# Side-chain replacements in a nanobody designed against a Rho-binding antiterminator

The starting design was a 120-residue nanobody modelled against the strands and adjoining loops of its target, the Rho-binding antiterminator of *Pseudoteredinibacter isoporae*.

Target sequence: MLSCQIYDVLELCCIYHLAIKVELESGQCVHGVPSDLGKDHSGDEILEILLHAVPSKTKHAIKLSQIVSIEALVQNPHFDKVEFLPENKK

Starting nanobody: QVQLVESGGGLVQAGGSLRLSCAASGSTFGIALMGWYRQAPGKQREVVATSLSEDEIYYADSVKGRFTISRDNDKNTVDLQMNNLKPEDTADYYCRADQDSSIDRSGDYWGQGTQVTVSS

The predicted pose of the binder on its target:
């Protein structure tokens, strides 16, 4: 389970369409605009994000359990970078 | 590896203008983010302007309407036109280029910085 503070930040990103960099446990980094929090059909918590690294923007689902950190790519009053620490992923 | 070469910093009077330039070279495939950040003495580094693509451009509130970022994906350059400069804009300015990675290619690259000093 992620902490309430992490869920609040993710929700703010979706509400305000804040562009972010997402670092995954695989070592991959992707850049895009989050749109929603939800669950996939297996019940895993996901972040829906519109990725901007392609000629046409495409919607992707990222499992929250795979996220290591998020970084704001735009100035905002809420956060600069949030790390998904191991104790926050239980 | 990506190398970033910055230029254009200097001393300018308040109300003046400067243009910062940054060119990325090397293994530049997959660069998603290019942008400009700044750090004033005793402060944390902050975002000034970023580009996820030529059409997805973002500015900090304090520079909106005064600064213009421009990006050329063919030349892998990102420039920052700074108009109506204020003493509060005094900082070291850093270029950034960050790749969307596959497992075989990733990197978050920063320039060495260029000093901008705005005198009153």

Residues are numbered sequentially along each chain, not by an antibody scheme. In the binder's CDR3 loop, Asp98 and Asp108 formed salt bridges with target Lys21, Arg96 paired with target Glu71, and Asp98 and Asp100 hydrogen-bonded to target His31. CDR1 and CDR2 lay across target His31, His52, Leu73 and Val74, while the framework met target Gln75. All structures and outcomes were computational predictions, not measurements.

Each variant carried one replacement in the template, meaning the best design up to that point.

## 1. Thr50 to Ser

In the binder's CDR2, Thr50, which hydrogen-bonded to the backbone of target Leu73, was replaced with serine. The variant ranked about level with the template, which was kept. Serine made the same bond, suggesting that the threonine methyl group contributed little.

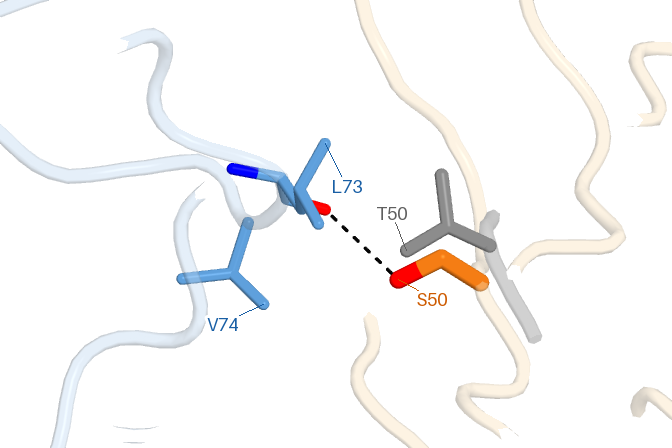
Thr50 to Ser beside target Leu73 and Val74, with the old side chain gray, the new one orange and target residues blue. These views use one predicted model apiece and draw its polar contacts as dashes; only those that persist from model to model count as bonds in the text.

## 2. Asp108 to Glu

Binder Asp108, a CDR3 salt-bridge partner of target Lys21, was lengthened to glutamate. The calculation favored this variant, and it became the template. The bridge persisted, although Glu108 also approached the like-charged target Glu71, and binder Leu33 took over from Ala32 in resting against target His31. The longer side chain may have reached the lysine with better geometry.

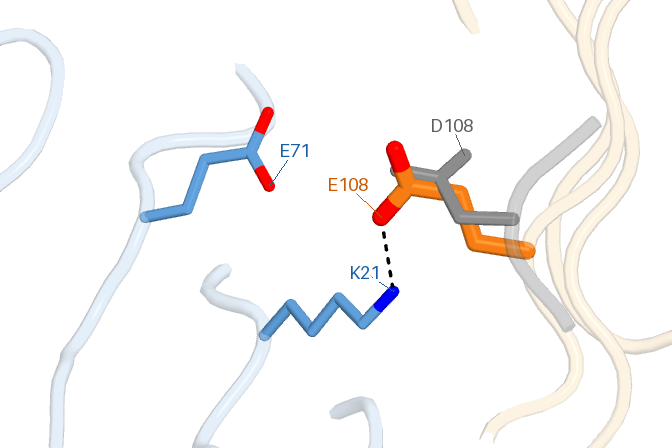
Asp108 to Glu, with target Lys21 and Glu71.

## 3. Ser53 to Asp

Aspartate replaced binder Ser53, a CDR2 residue that only grazed target His52. The ranking hardly moved, and the template stayed. Asp53 lay against His52 and hydrogen-bonded to it, but the cost of partly burying a charge may have offset that gain.

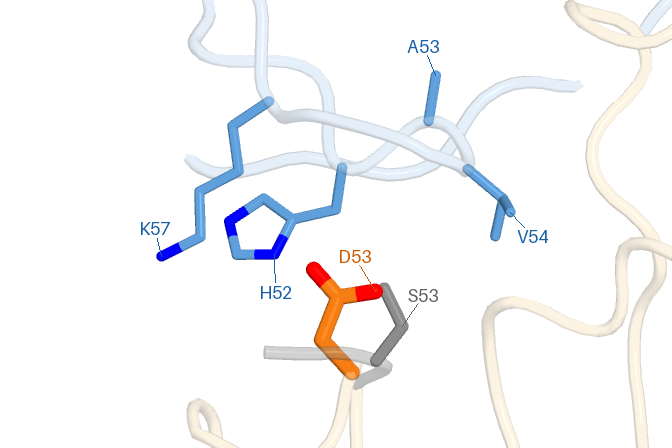
Ser53 to Asp, with target His52, Ala53, Val54 and Lys57.

## 4. Ser101 to Gly

Binder Ser101 in CDR3 was reduced to glycine. The serine had touched target Gln28 and hydrogen-bonded to the backbone of target Cys29 through both its backbone and its side chain. This variant was expected to be a stronger binder and was carried forward. Only the bond between backbones remained, so the contacts did not explain the gain. Glycine possibly let the loop turn with less strain.

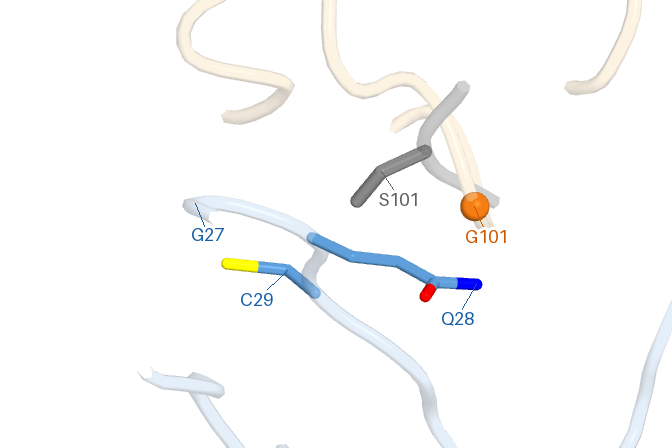
Ser101 to Gly, alongside target Gly27, Gln28 and Cys29.

## 5. Leu33 to Phe

In CDR1, binder Leu33 rested on target His31 and Leu73 and was exchanged for phenylalanine. The variant ranked worse and was set aside. The ring kept both partners, while binder Asp100 gained contact with target Val30 and binder Ala60 lost target Gln75. The extra bulk may have tilted the framework away from the target.

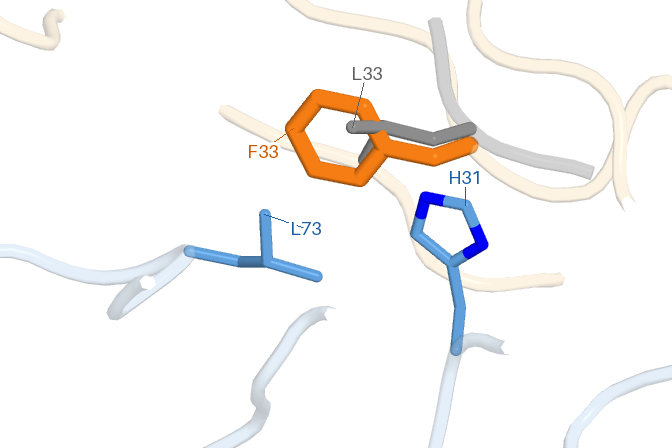
Leu33 to Phe, with target His31 and Leu73.

## 6. Ser53 to Asp with Gly101 present

Binder Ser53, still at the fringe of target His52, was again replaced with aspartate, now in the template carrying Gly101. The calculation strongly disfavored the variant, and the nanobody could not be placed reliably on the target. Only binder position 101 distinguished it from variant 3, so tolerance of the charge apparently depended on CDR3, although no contact showed how.

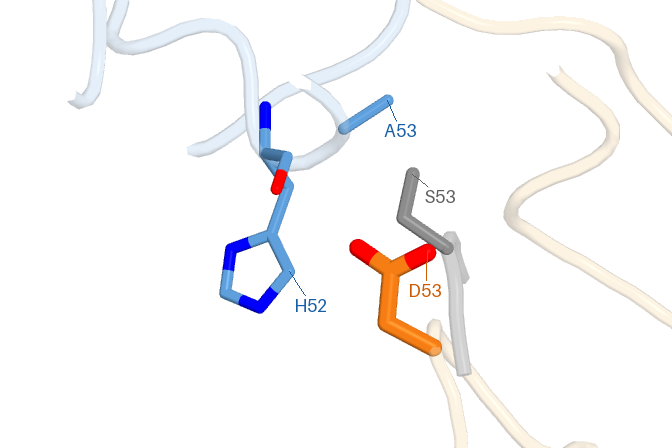
Ser53 to Asp, near target His52 and Ala53.

## 7. Gly107 to Glu

Glutamate was introduced at binder Gly107, a CDR3 position with no consistent target contact. A weaker binder was predicted. Glu107 found no stable partner either, but contacts shifted along the loop. Binder Asp100 met target Ala53, and binder Gly101 and Ser106 hydrogen-bonded to target Gln28 and Cys29, respectively. Asp100, however, lost its hydrogen bonds to target His31, which plausibly outweighed these additions.

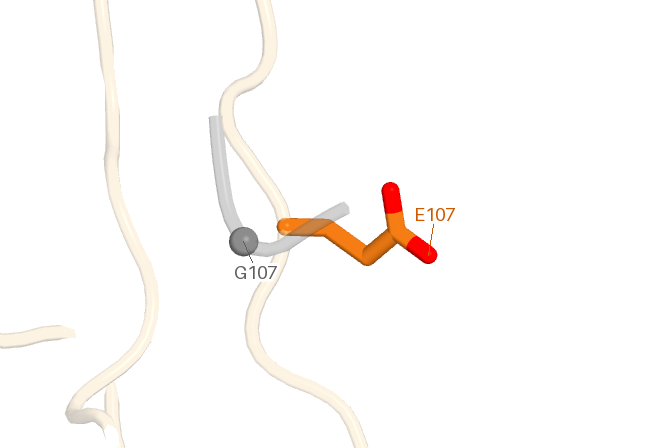
Gly107 to Glu, with no target residue near enough to be drawn.

## 8. Tyr58 to Phe

Binder Tyr58, which lay against target Ala19 and Val74 from CDR2, was changed to phenylalanine. The calculation showed no clear preference, and tyrosine was retained. Phenylalanine kept both contacts, implying that the hydroxyl was dispensable at this nonpolar patch.

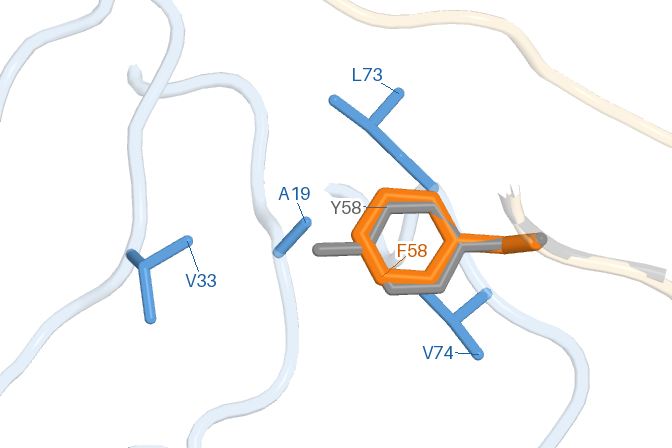
Tyr58 to Phe, with target Ala19, Val33, Leu73 and Val74.

## 9. Gly101 to Val

Valine replaced binder Gly101, whose backbone hydrogen-bonded to that of target Cys29. The result ranked far worse than the template. Val101 lost the bond and merely brushed Cys29, though binder Asp100 gained contact with target Val30. The order of glycine, then serine, then valine suggested that this position needed a small, flexible residue.

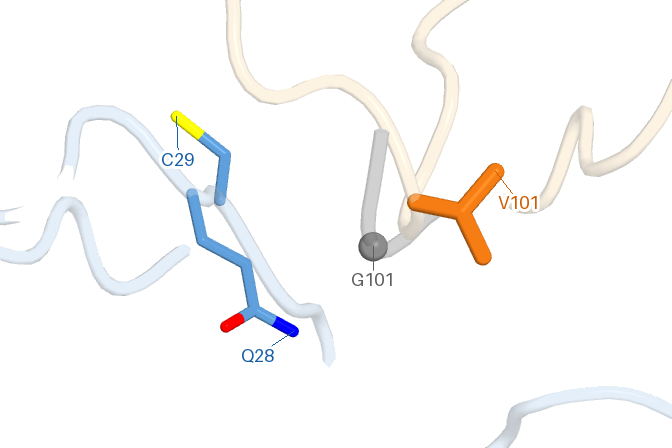
Gly101 to Val, beside target Gln28 and Cys29.

## 10. Asp100 to Tyr

Binder Asp100 in CDR3, hydrogen-bonded to the backbone and side chain of target His31, was replaced with tyrosine. This variant was expected to be a much weaker binder. No dependable arrangement of the complex emerged, perhaps because a large ring could not reproduce the bonds of a compact carboxylate.

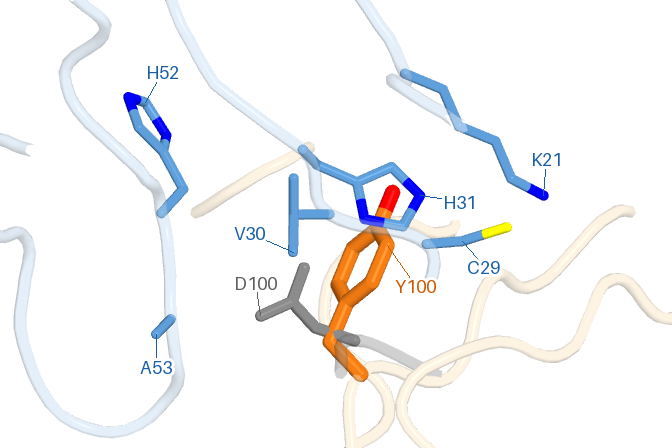
Asp100 to Tyr, laid onto the template's pose, with target Lys21, Cys29, Val30, His31 and His52.

## 11. Ala32 to Lys

In CDR1, binder Ala32 made only glancing contact with target His31 and His52 and was changed to lysine. The replacement was heavily disfavored, and the nanobody's position became uncertain. A long, positively charged side chain may have been hard to accommodate beside the histidines.

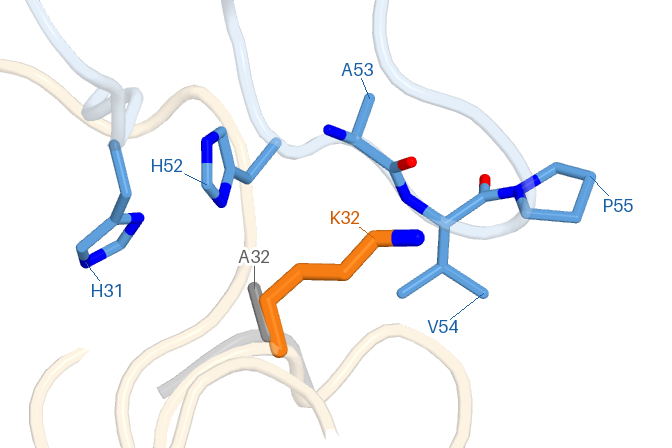
Ala32 to Lys, superimposed on the template's pose, near target His31, His52, Ala53, Val54 and Pro55.

## 12. Asp100 to Gln

Binder Asp100, the hydrogen-bond partner of target His31, was next exchanged for glutamine. The variant ranked worse than the template. Gln100 only skimmed target Cys29, Val30, His31 and His52, and binder Gly101 lost its backbone bond to Cys29. Together with the tyrosine result, this suggested that the site needed aspartate's short reach, its charge, or both.

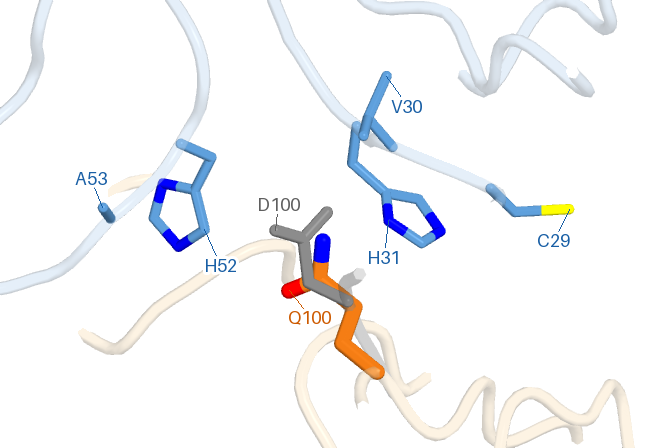
Asp100 to Gln, with target Cys29, Val30, His31, His52 and Ala53.

## 13. Asp98 to Leu

Leucine replaced binder Asp98, which formed a salt bridge with target Lys21 and lay hydrogen-bonded against target His31. Predicted binding was far weaker, and the model gave no trustworthy placement. Leucine is branched like aspartate but nonpolar, so the likely cause was the loss of a partner for both target side chains.

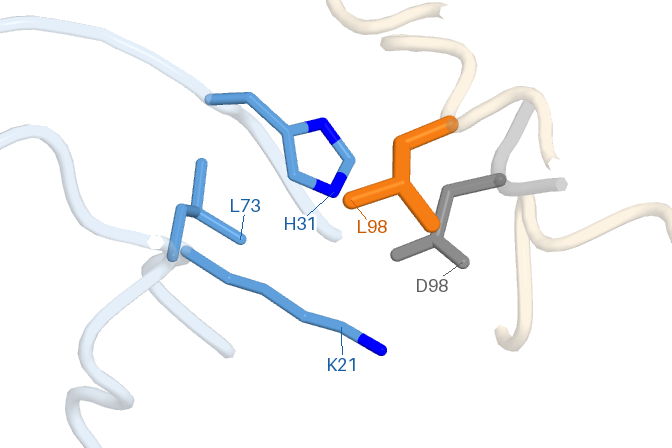
Asp98 to Leu, laid onto the template's pose, with target Lys21, His31 and Leu73.

## 14. Thr50 to Phe

Binder Thr50, still bonded to the backbone of target Leu73, was replaced with phenylalanine. The variant ranked far worse, with no well-defined binding mode. Since serine had been tolerated, the position appeared to suit a small hydroxyl-bearing residue, although added bulk and the lost hydroxyl could not be separated as causes.

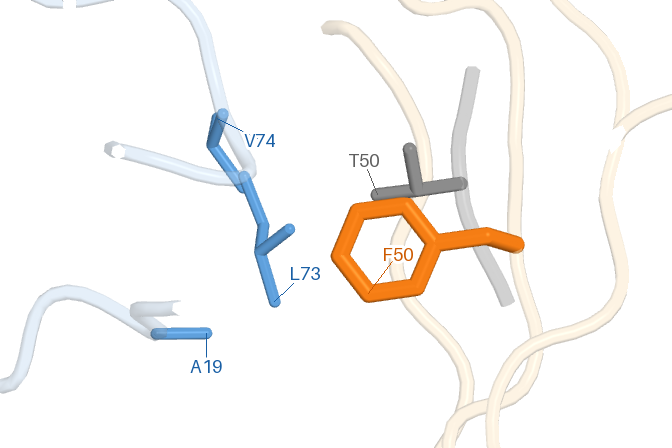
Thr50 to Phe, superimposed on the template's pose, with target Ala19, Leu73 and Val74.

## 15. Tyr58 to His

Histidine took the place of binder Tyr58, which contacted target Ala19 and Val74. The variant ranked better and became the template. His58 kept Val74 but released Ala19. Elsewhere, binder Ser53 hydrogen-bonded to target His52, and binder Glu56 and Asp100 met target Val33 and Val30, respectively. Because phenylalanine had changed little, the smaller, more polar ring may have let CDR2 settle closer.

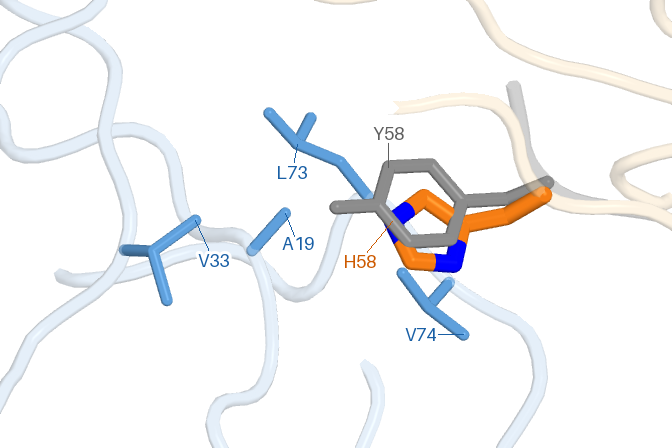
Tyr58 to His, with target Ala19, Val33, Leu73 and Val74.

## 16. Leu33 to Phe with His58 present

Binder Leu33, in contact with target His31 and Leu73, was again replaced with phenylalanine, now alongside His58. The calculation favored the variant, and it was adopted. Phe33 lay against Leu73 alone. Only binder position 58 differed from variant 5, so the seating produced by histidine may have made room for the ring.

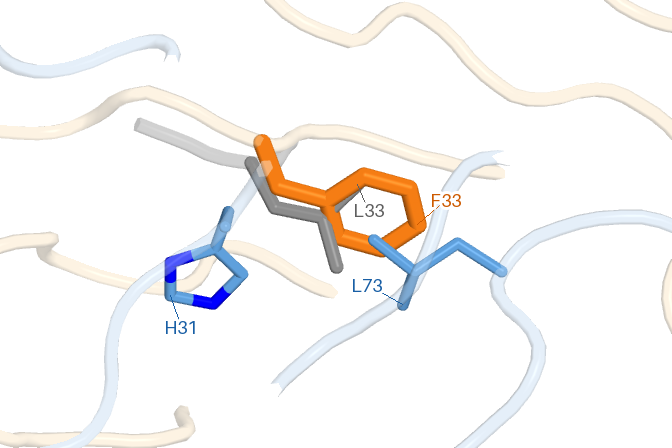
Leu33 to Phe, beside target His31 and Leu73.

## The resulting design and the target's preferences

Variant 16 was the best overall, combining Asp108 to Glu, Ser101 to Gly, Tyr58 to His and Leu33 to Phe. It ranked far better than the starting design, and its interface was predicted with confidence.

Final nanobody: QVQLVESGGGLVQAGGSLRLSCAASGSTFGIAFMGWYRQAPGKQREVVATSLSEDEIHYADSVKGRFTISRDNDKNTVDLQMNNLKPEDTADYYCRADQDGSIDRSGEYWGQGTQVTVSS

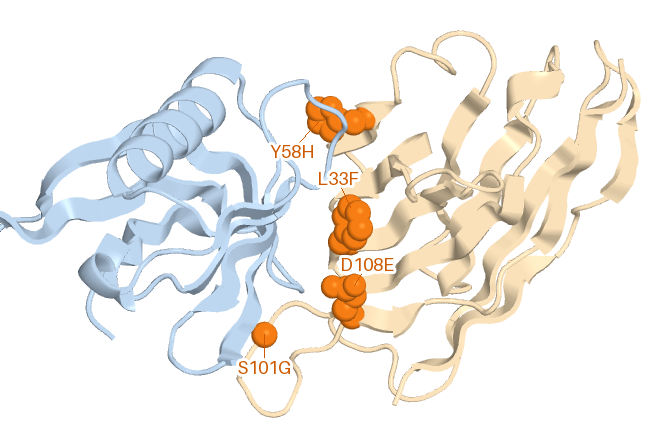
The final complex, with the target pale blue, the binder pale orange and the side chains that differ from the start as orange spheres.

The predictions favored a binder with an acidic CDR3 facing target Lys21 and His31: aspartate at positions 98 and 100, glutamate at 108, and glycine at 101 and 107, probably to preserve the loop's shape. Against target Leu73 and Val74, they favored a small hydroxyl side chain at binder position 50, histidine at 58 and phenylalanine at 33, the last only with His58 present.

They disfavored replacing binder Asp98 or Asp100 with the neutral residues tried, adding bulk at 50 or 101, and introducing lysine at 32, glutamate at 107 or, once Gly101 was present, aspartate at 53. Preferences at binder positions 33 and 53 depended on the surrounding sequence, so their predicted effects should not be assumed to carry over to another template.